# Fitting a nanobody to an aromatic surface with acidic edges

Exposed aromatic rings offer a binder plenty of surface to bury, but carboxylates among them are costly to strip of water unless they find polar partners. That was the problem posed by this site on a PEP-CTERM protein-sorting domain-containing protein from Paludisphaera borealis. All structures and binding effects described here were computed, not measured in a laboratory.

Target sequence: MTRFFRRPTCWVVTISAFVLSFAASSPARAGTILSDNLTATTGGTETAVADSWLTAGFGTDGASYTLTSITLLLQRDSISGQVELDVYNDGGLQPDAFAGALSLAGAVSTTLSETTFTTAGLALAADSNYWVVLKAVTGQFAWAWANDASGVGVGFQHTWGSSDDAGSSWFTFDSYPLQMSVTAATAAVPEPSSLIPFALGSGVVLIHYARRSSASTSSRIV

Starting nanobody: QVQLQESGGGLVQAGSSLRLACAATGSIFIFDTMGWYRQAPGKQRGMVAIINSDGKAIYADSVKGRFTISRDNAKNTVYLQMNSLKPEDTATYYCHAPLFGGGGTFGSGARYWGQGTQVTVSS

Structure prediction before any mutation:
């Protein structure tokens, strides 16, 4: 007695539907330091003021990340002032297109100190380079540089630059990097959806169900 | 004293080639990024090509495939080979190098520029 009535499973269709739901957002993982040279010995500062902007490079490894914060070793030189900190995509040895902004709560200290800018999240692609760009919206600021090229993190670079024309052109350098720390979370893998679209040509799968044909199988085979 | 001396400019016809050289003397460390910039009358100075200490180079879009930057560390010299010149390439070409050591600052455009060398491309 041969019955093939246990083949109509939809688990084949599940595979297809699962691929379509990979875009789901998941909780951010614990922060990872992509680049850090804040503890290097400071040798001096570079000035950001008006159309004179400063930039420093960092990268990613084979993973994707969500940027969470960037800390600069920074000082306000003017009586008052406002900074802007942005991330740009890479143009080789210089910034290219704007990628996102970070925010600062409070003011920049008048003494050289760690200043942390935050973001709700900025996607950073794998195997990519980015540029942190400091702009003095008003006032004048000093960003410290290290007197050597030491640093930590998979994305650490000793590349930096300046613009005298508000980012239209850049001078780029690979000695005495500006001092910063870049913190990001690895992009979380989306959790699987529980939906199973079973609208398949699953009629064909009838063959597939015969293998479990009734529990009497063992008495039949023998 | 740090000095940058550009050479190799001139008047040429469209389609011609020129080779610019920039020799650096003084306290400039040739193991950092150096570059060529140009300025046409009434325009802002713009990047043409830069080359870092590892020999990685980038170019302005308008010169990619036609211009090549290179460096000779033994001579403290950076070169710009300019092929297939166009009238739009007419400008004064300036060499830039950062000032290092002894109280110099990074990234300031006022550090060292050469006097410039004129390139004029006639149609």
């Amino acid at each position: 007695m041969t019955r093939f009535f246990r083949r109509p499973t939809c688990w084949v269709v599940t595979i297809s539907a699962f691929v379509l739901s990979f875009a789901a957002s998941s909780p951010a993982r614990a922060g990872t330091i992509l680049s850090d040279n804040l503890t290097a010995t400071t040798g001096g500062t570079e000035t950001a003021v008006a159309d004179s902007w400063l930039t420093a490079g960092f990268g990613t490894d084979g993973a994707s990340y969500t940027l969470t914060s960037i800390t600069l070793l920074l000082q306000r030189d003017s009586i008052s002032g406002q900074v802007e900190l942005d991330v740009y995509n890479d143009g080789g040895l210089q910034p290219d297109a704007f990628a996102g902004a970070l925010s600062l709560a409070g003011a920049v200290s008048t003494t050289l100190s760690e200043t942390t800018f935050t973001t709700a999240g900025l996607a950073l692609a794998a195997d990519s380079n980015y540029w942190v760009v400091l702009k003095a919206v008003t006032g004048q600021f000093a960003w410290a540089w290290a007197n050597d090229a030491s640093g930590v993190g998979v994305g650490f670079q000793h590349t930096w630059g300046s613009s005298d024309d508000a980012g239209s052109s850049w001078f780029t350098f690979d000695s005495y990097p500006l001092q910063m720390s870049v913190t990001a979370a690895t992009a979380a893998v989306p959790e699987p959806s529980s939906l199973i679209p079973f609208a398949l040509g699953s009629g064909v799968v009838l063959i597939h169900y015969a293998r479990r044909s009734s529990a009497s199988t063992s008495s039949r085979i023998v | 004293q740090v000095q940058l001396q550009e050479s190799g400019g001139g008047l040429v016809q469209a389609g011609s080639s020129l080779r610019l050289a920039c020799a650096a003397t003084g306290s400039i460390f040739i193991f950092d990024t150096m570059g060529w910039y140009r300025q046409a009358p009434g325009k802002q100075r713009g990047m043409v090509a830069i080359i870092n200490s590892d020999g990685k180079a980038i170019y302005a879009d308008s010169v990619k495939g036609r211009f090549t930057i290179s460096r000779d560390n033994a001579k403290n010299t950076v070169y710009l080979q300019m092929n297939s010149l166009k009238p739009e390439d007419t400008a004064t070409y300036y060499c830039h190098a950062p000032l290092f050591g002894g109280g110099g600052t990074f990234g300031s455009g006022a550090r060292y520029w050469g006097q410039g060398t004129q390139v004029t491309v006639s149609s």

Numbering is sequential along each chain, rather than by an antibody scheme. In the starting model, CDR1 lay against target residues Thr172 to Ser175, CDR2 covered the loop around target Leu93, and CDR3 and the framework met the aromatic rings. Each candidate was built from and compared with the best design so far, the incumbent.

## Ala57 to Leu

Binder Ala57, in CDR2, had no steady contact with the target. There was reason to expect that leucine here made binding weaker, and the starting design stayed. The candidate could not be placed confidently on the target, so no contacts explained the loss.

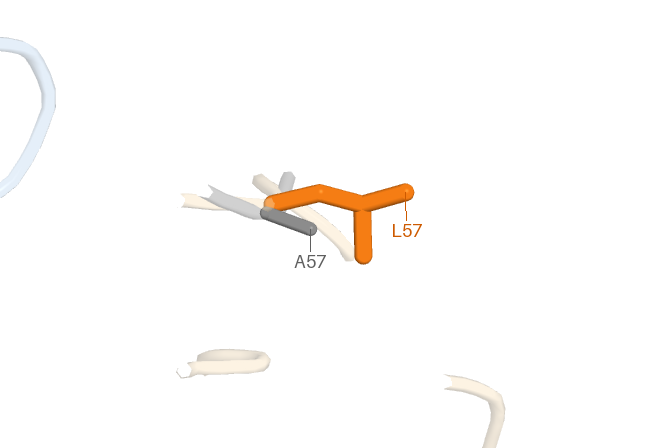
Ala57 (gray) to Leu (orange), overlaid on the earlier pose, with no target residue (blue in other close-ups) near enough to draw. Dashes in these pictures mark polar contacts in a single prediction; a bond that most other predictions lack is treated as absent in the text.

## Ile50 to Glu and Ile58 to Phe

Both CDR2 isoleucines rested on target Leu93, and Ile58 also reached Gly92 and Gln94. Carrying glutamate at 50 and phenylalanine at 58, the modelled complex appeared less stable than the incumbent. No reliable pose emerged. A charge beside leucine or an oversized ring could have been responsible, but neither was tried alone.

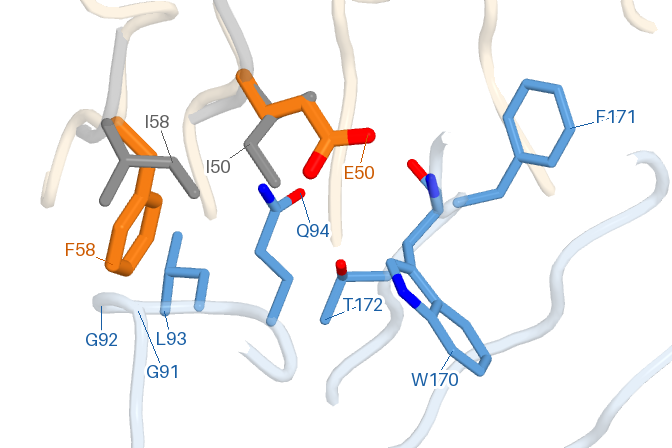
Ile50 to Glu and Ile58 to Phe, overlaid on the earlier pose beside target Gly91 to Gln94 and Trp170 to Thr172.

## Asp32 to Glu

Asp32 in CDR1 lay against target Phe173 and Asp174. Despite the like charge nearby, it hydrogen-bonded to Ser175 and to the backbone of Asp174 and Ser175. Set against the incumbent, the glutamate candidate was predicted to bind more weakly. Its placement was uncertain, but an extra methylene may have pushed the carboxylate past its partners.

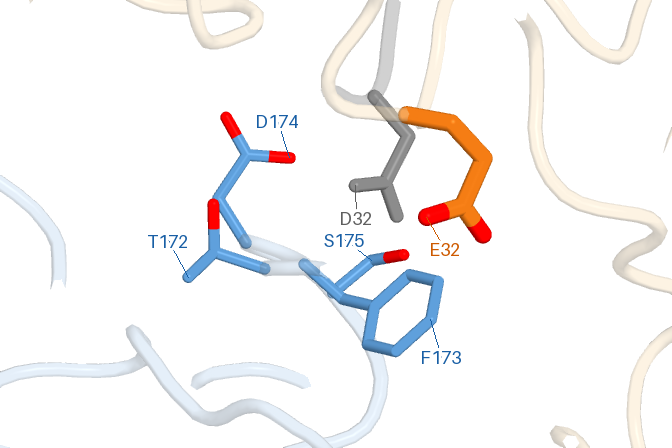
Asp32 to Glu beside target Thr172, Phe173, Asp174 and Ser175.

## Ile58 to Leu and Phe106 to Lys

Binder Ile58, on the target's Leu93 loop, became leucine, and Phe106 in CDR3 became lysine. The phenylalanine had touched target Glu46, Trp145, Trp160 and Tyr176, with a hydrogen bond from its backbone to Glu46. What followed was a large enhancement of predicted binding, and this candidate became the incumbent.

Leu58 met target Gly92 and Gln94, Lys106 lay against Trp145, and binder Thr33 gained a hydrogen bond to Asp174. Lysine can suit an aromatic face in acidic surroundings, and leucine may have fitted the loop more easily, but the credit could not be divided.

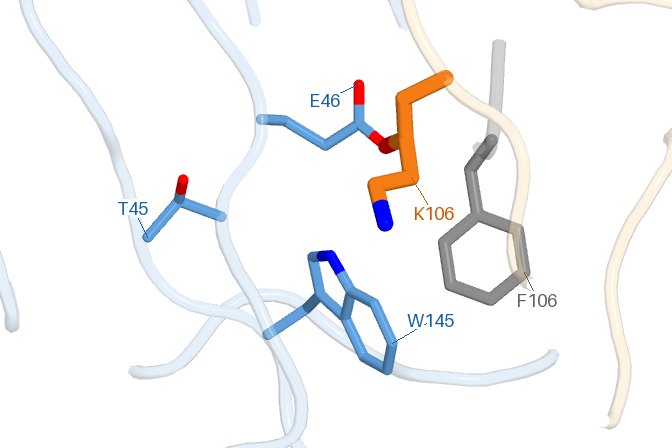
Phe106 to Lys near target Thr45, Glu46 and Trp145, with the old binder overlaid on the new pose.

## Phe100 to Gln

Phe100 in CDR3 now sat among target Trp160, Phe173 and Tyr176. Glutamine here was expected to make binding far weaker, and it was not kept. There was no dependable pose to inspect, though an amide may have been costly to bury among those rings.

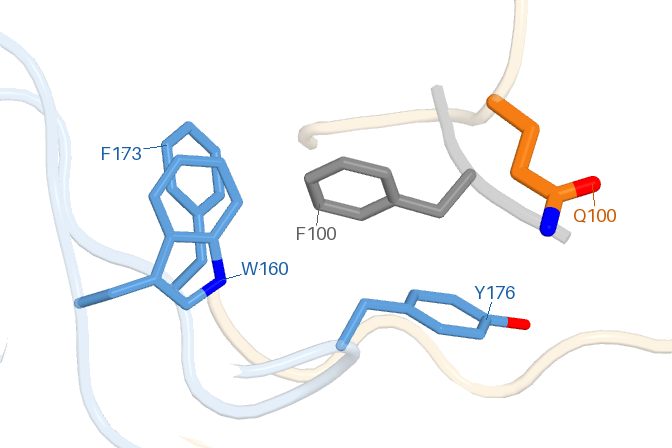
Phe100 to Gln, overlaid on the earlier pose beside target Trp160, Phe173 and Tyr176.

## Phe31 to Leu

Phe31 in CDR1 only grazed target Asp174 and Ser175. With leucine there, the computed complex appeared more stable, and the substitution was carried forward. The backbone of Leu31 hydrogen-bonded to Ser175, while binder Asn52 met target Asp174 and binder Asp54 came near that same negative charge. The smaller side chain perhaps let CDR1 settle closer.

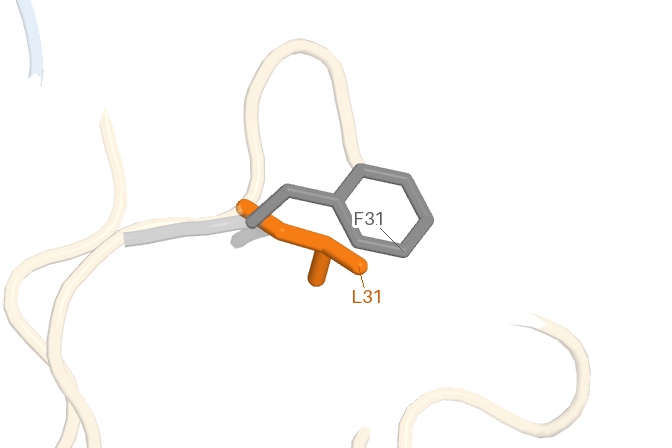
Phe31 to Leu, with no target residue near enough to draw.

## Arg111 to His

Arg111 in CDR3 formed a salt bridge with target Asp164, hydrogen-bonded to Ser162 and leaned on Phe171. Compared with the incumbent, the histidine candidate was predicted to bind more tightly, and it took over.

His111 gave up both polar links and lay against Phe171 and Phe173, while binder Asn52 lost its contact with Asp174. A compact ring on two phenylalanines may have been worth more than a salt bridge competing with water.

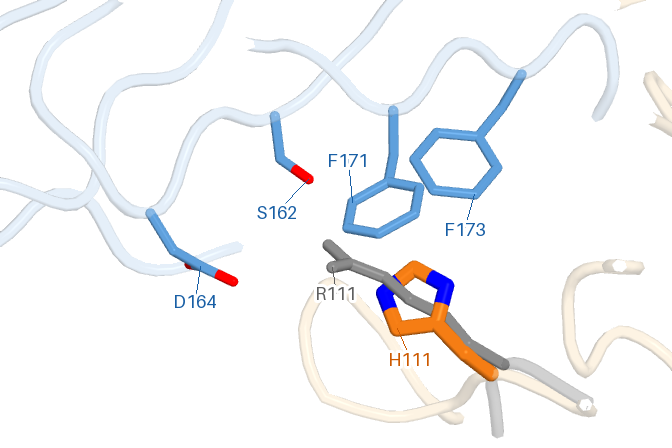
Arg111 to His with target Ser162, Asp164, Phe171 and Phe173.

## Leu58 to Val

Binder Leu58, by now touching target Gly92, Leu93 and Gln94, was shortened to valine. The predicted consequence was impaired binding, so leucine stayed. Val58 kept Gly92 and Leu93 but missed Gln94, and its branching next to the backbone may have fitted the loop awkwardly.

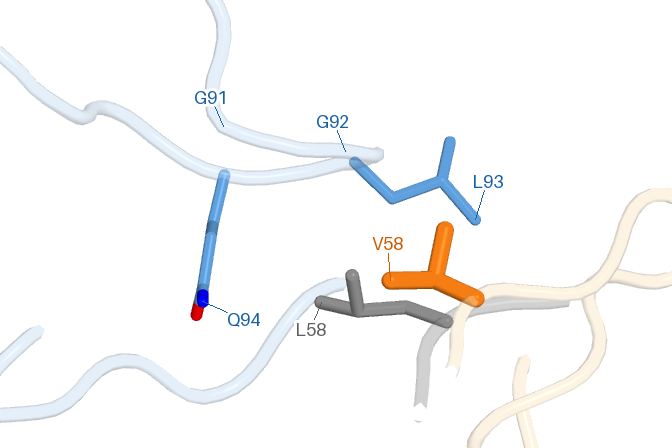
Leu58 to Val against target Gly91, Gly92, Leu93 and Gln94.

## Asp32 to Lys and Pro98 to Trp

Binder Asp32 held its hydrogen bonds to target Asp174 and Ser175, and Pro98 in CDR3 rested on Phe173. There were grounds to expect that lysine and tryptophan in their places made binding far weaker, and neither was retained. No trustworthy pose resulted. Lysine cannot accept hydrogen bonds as a carboxylate does, and tryptophan might have crowded Phe173, so either could have contributed.

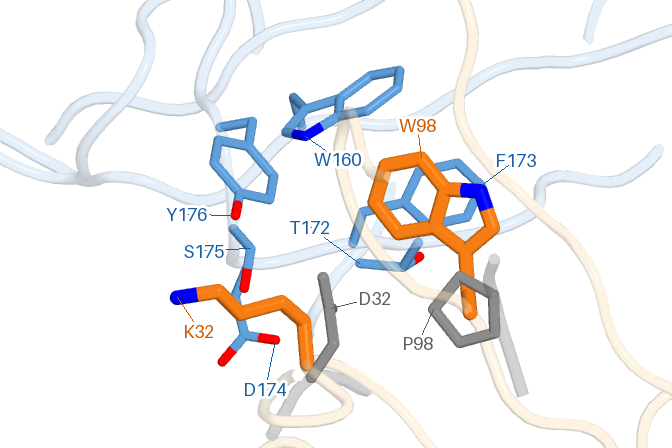
Asp32 to Lys and Pro98 to Trp, overlaid on the earlier pose near target Trp160 and Thr172 to Tyr176.

## Phe100 to Gly

This substitution removed the binder ring lying against target Trp160, Phe173 and Tyr176. The modelled complex appeared about as stable as the incumbent, which remained in place. Gly100 merely brushed Ser175 and Tyr176, and binder Asn52 regained Asp174. The ring was apparently dispensable in this background, so lost packing alone was unlikely to explain the glutamine result.

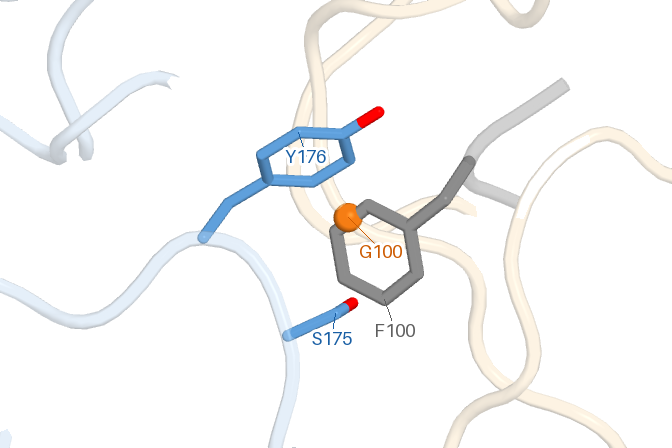
Phe100 to Gly near target Ser175 and Tyr176, with the old binder overlaid on the new pose.

## Leu58 to Gly and Phe100 to Val

Binder Leu58, on the target's Leu93 loop, became glycine, and Phe100, on the aromatic cluster, became valine. Candidate and incumbent were predicted to bind about equally, and the incumbent stayed.

Gly58 only skimmed target Gly92 and Leu93, Val100 scarcely reached Tyr176, and binder Asn52 again met Asp174. Unless the substitutions offset each other, this suggested that valine at 58 had suffered from its shape more than from losing Gln94.

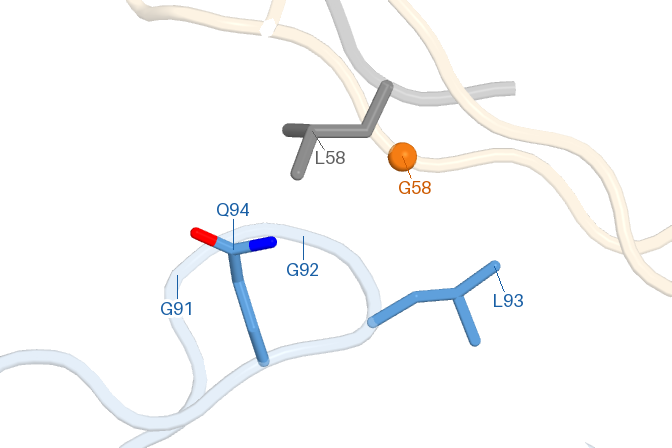
Leu58 to Gly beside target Gly91 to Gln94.

## Leu58 to Pro

The same binder leucine, spanning target Gly92 to Gln94, was changed to proline. A large impairment of computed binding followed, and it was not adopted. Pro58 still touched Gly92 and Leu93, and binder Asn52 picked up Asp174, so the contacts hardly explained so large a loss. Proline's constrained backbone and missing amide hydrogen may have disturbed CDR2.

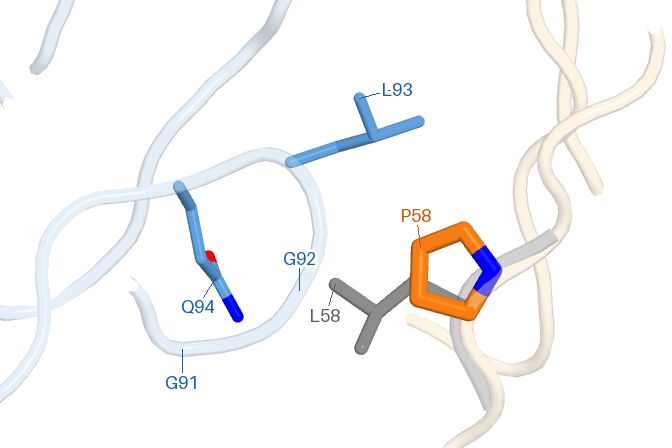
Leu58 to Pro beside target Gly91 to Gln94.

## His96 to Ser and Phe100 to Leu

In CDR3, His96 lay on target Phe171, and Phe100 on Trp160, Phe173 and Tyr176. Serine at 96 with leucine at 100 was expected to weaken binding, and the incumbent stood. Neither new residue kept a steady contact, although binder Ser108 gained a hydrogen bond to target Glu46. Since position 100 had tolerated glycine, losing His96 was the likelier cause, but it was not isolated.

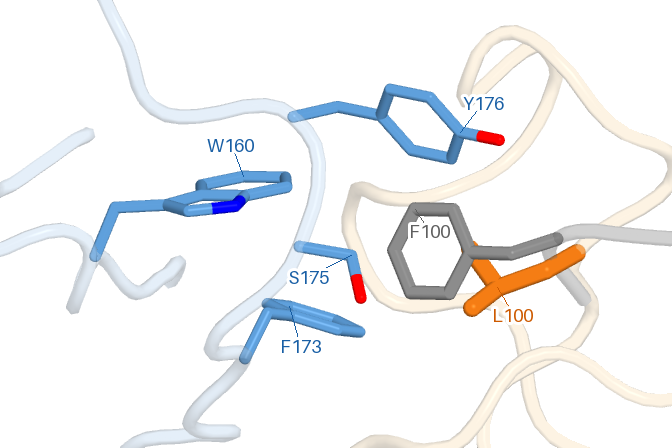
Phe100 to Leu with target Trp160, Phe173, Ser175 and Tyr176.

## Asp32 to Met and Phe100 to Pro

Methionine replaced binder Asp32, the partner of target Asp174 and Ser175, and proline replaced Phe100 on the aromatic cluster. Carrying both, the predicted complex appeared far less stable than the incumbent.

Met32 made only glancing contact with Asp174, while Pro100 still met Trp160 and Phe173. Binder Ile30 lost target Tyr176, Asn52 gained Asp174, and the Gly101 backbone hydrogen-bonded to target Glu46. Losing the aspartate's hydrogen bonds was a plausible cause, though proline may also have strained CDR3.

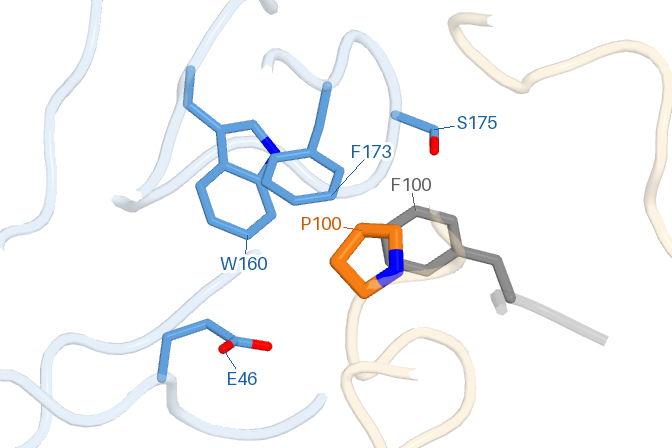
Phe100 to Pro near target Glu46, Trp160, Phe173 and Ser175, with the old binder overlaid on the new pose.

## Ser108 to Arg

Ser108 in CDR3 had no persistent partner on the target. The arginine candidate and the incumbent were predicted to bind alike, so serine stayed. Arg108 formed a salt bridge with target Asp164 and both touched and hydrogen-bonded to target Ser52. The cost of ordering and desolvating a long side chain may have cancelled those gains.

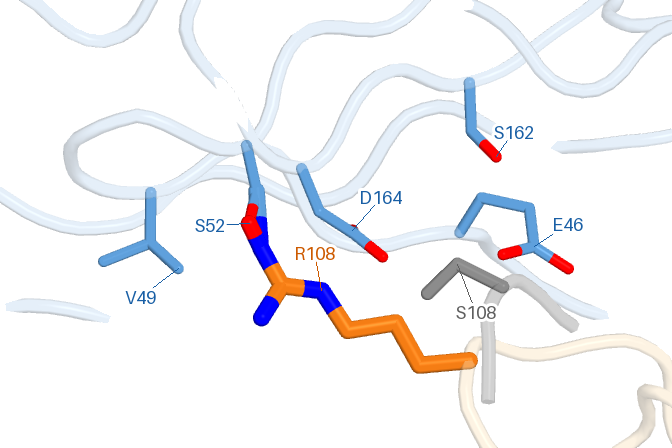
Ser108 to Arg among target Glu46, Val49, Ser52, Ser162 and Asp164.

## Gly104 to Ser

Gly104 in CDR3, in faint contact with target Trp145, became serine. No net effect on predicted binding followed, and glycine was retained. Ser104 hydrogen-bonded to target Glu46, probably replacing a similar bond to water.

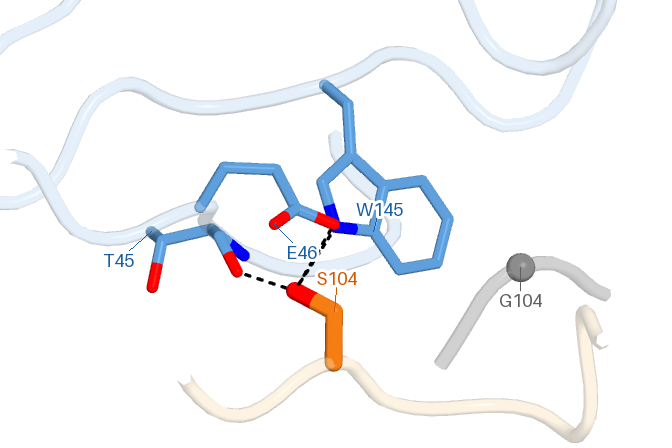
Gly104 to Ser near target Thr45, Glu46 and Trp145, with the old binder overlaid on the new pose.

## The resulting design

The best design carried Phe31 to Leu, Ile58 to Leu, Phe106 to Lys and Arg111 to His. It was predicted to bind far better than the start, with a confidently modelled interface.

Final sequence: QVQLQESGGGLVQAGSSLRLACAATGSIFILDTMGWYRQAPGKQRGMVAIINSDGKALYADSVKGRFTISRDNAKNTVYLQMNSLKPEDTATYYCHAPLFGGGGTKGSGAHYWGQGTQVTVSS

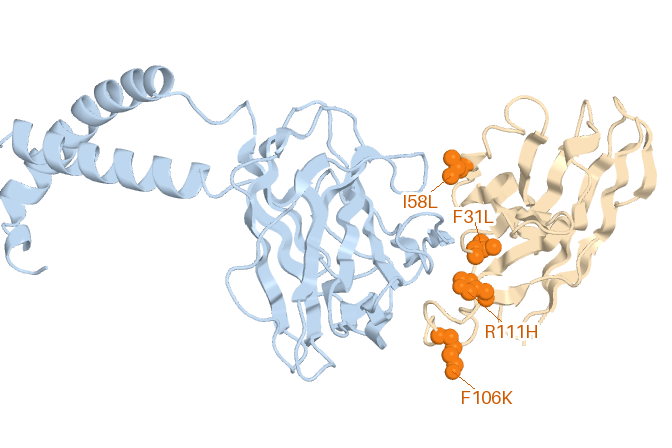
The final complex, with the target pale blue, the binder pale orange and the side chains that differ from the start as orange spheres.

The predictions favored a short carboxylate at binder position 32, hydrogen-bonded to the target's Asp174 and Ser175 loop, with binder Thr33 and Ser53 also bonding to Asp174. Every candidate that replaced Asp32 fared worse, though only glutamate was tried alone. They also favored rings over target Phe171 and Phe173, supplied by binder Tyr37, His96, Pro98, His111 and Trp113, with the clearest evidence at 111.

Binder Ile50, Asn52 and Leu58 covered the target's Leu93 loop. Leucine was preferred to valine and especially proline at 58, and to phenylalanine at 31. Lysine at 106 arrived with a large predicted gain, but had no steady contact in the final model. Position 100 could lose its ring, yet glutamine there was a substitution to avoid. Extra polar contacts from 104 or 108 brought no predicted benefit.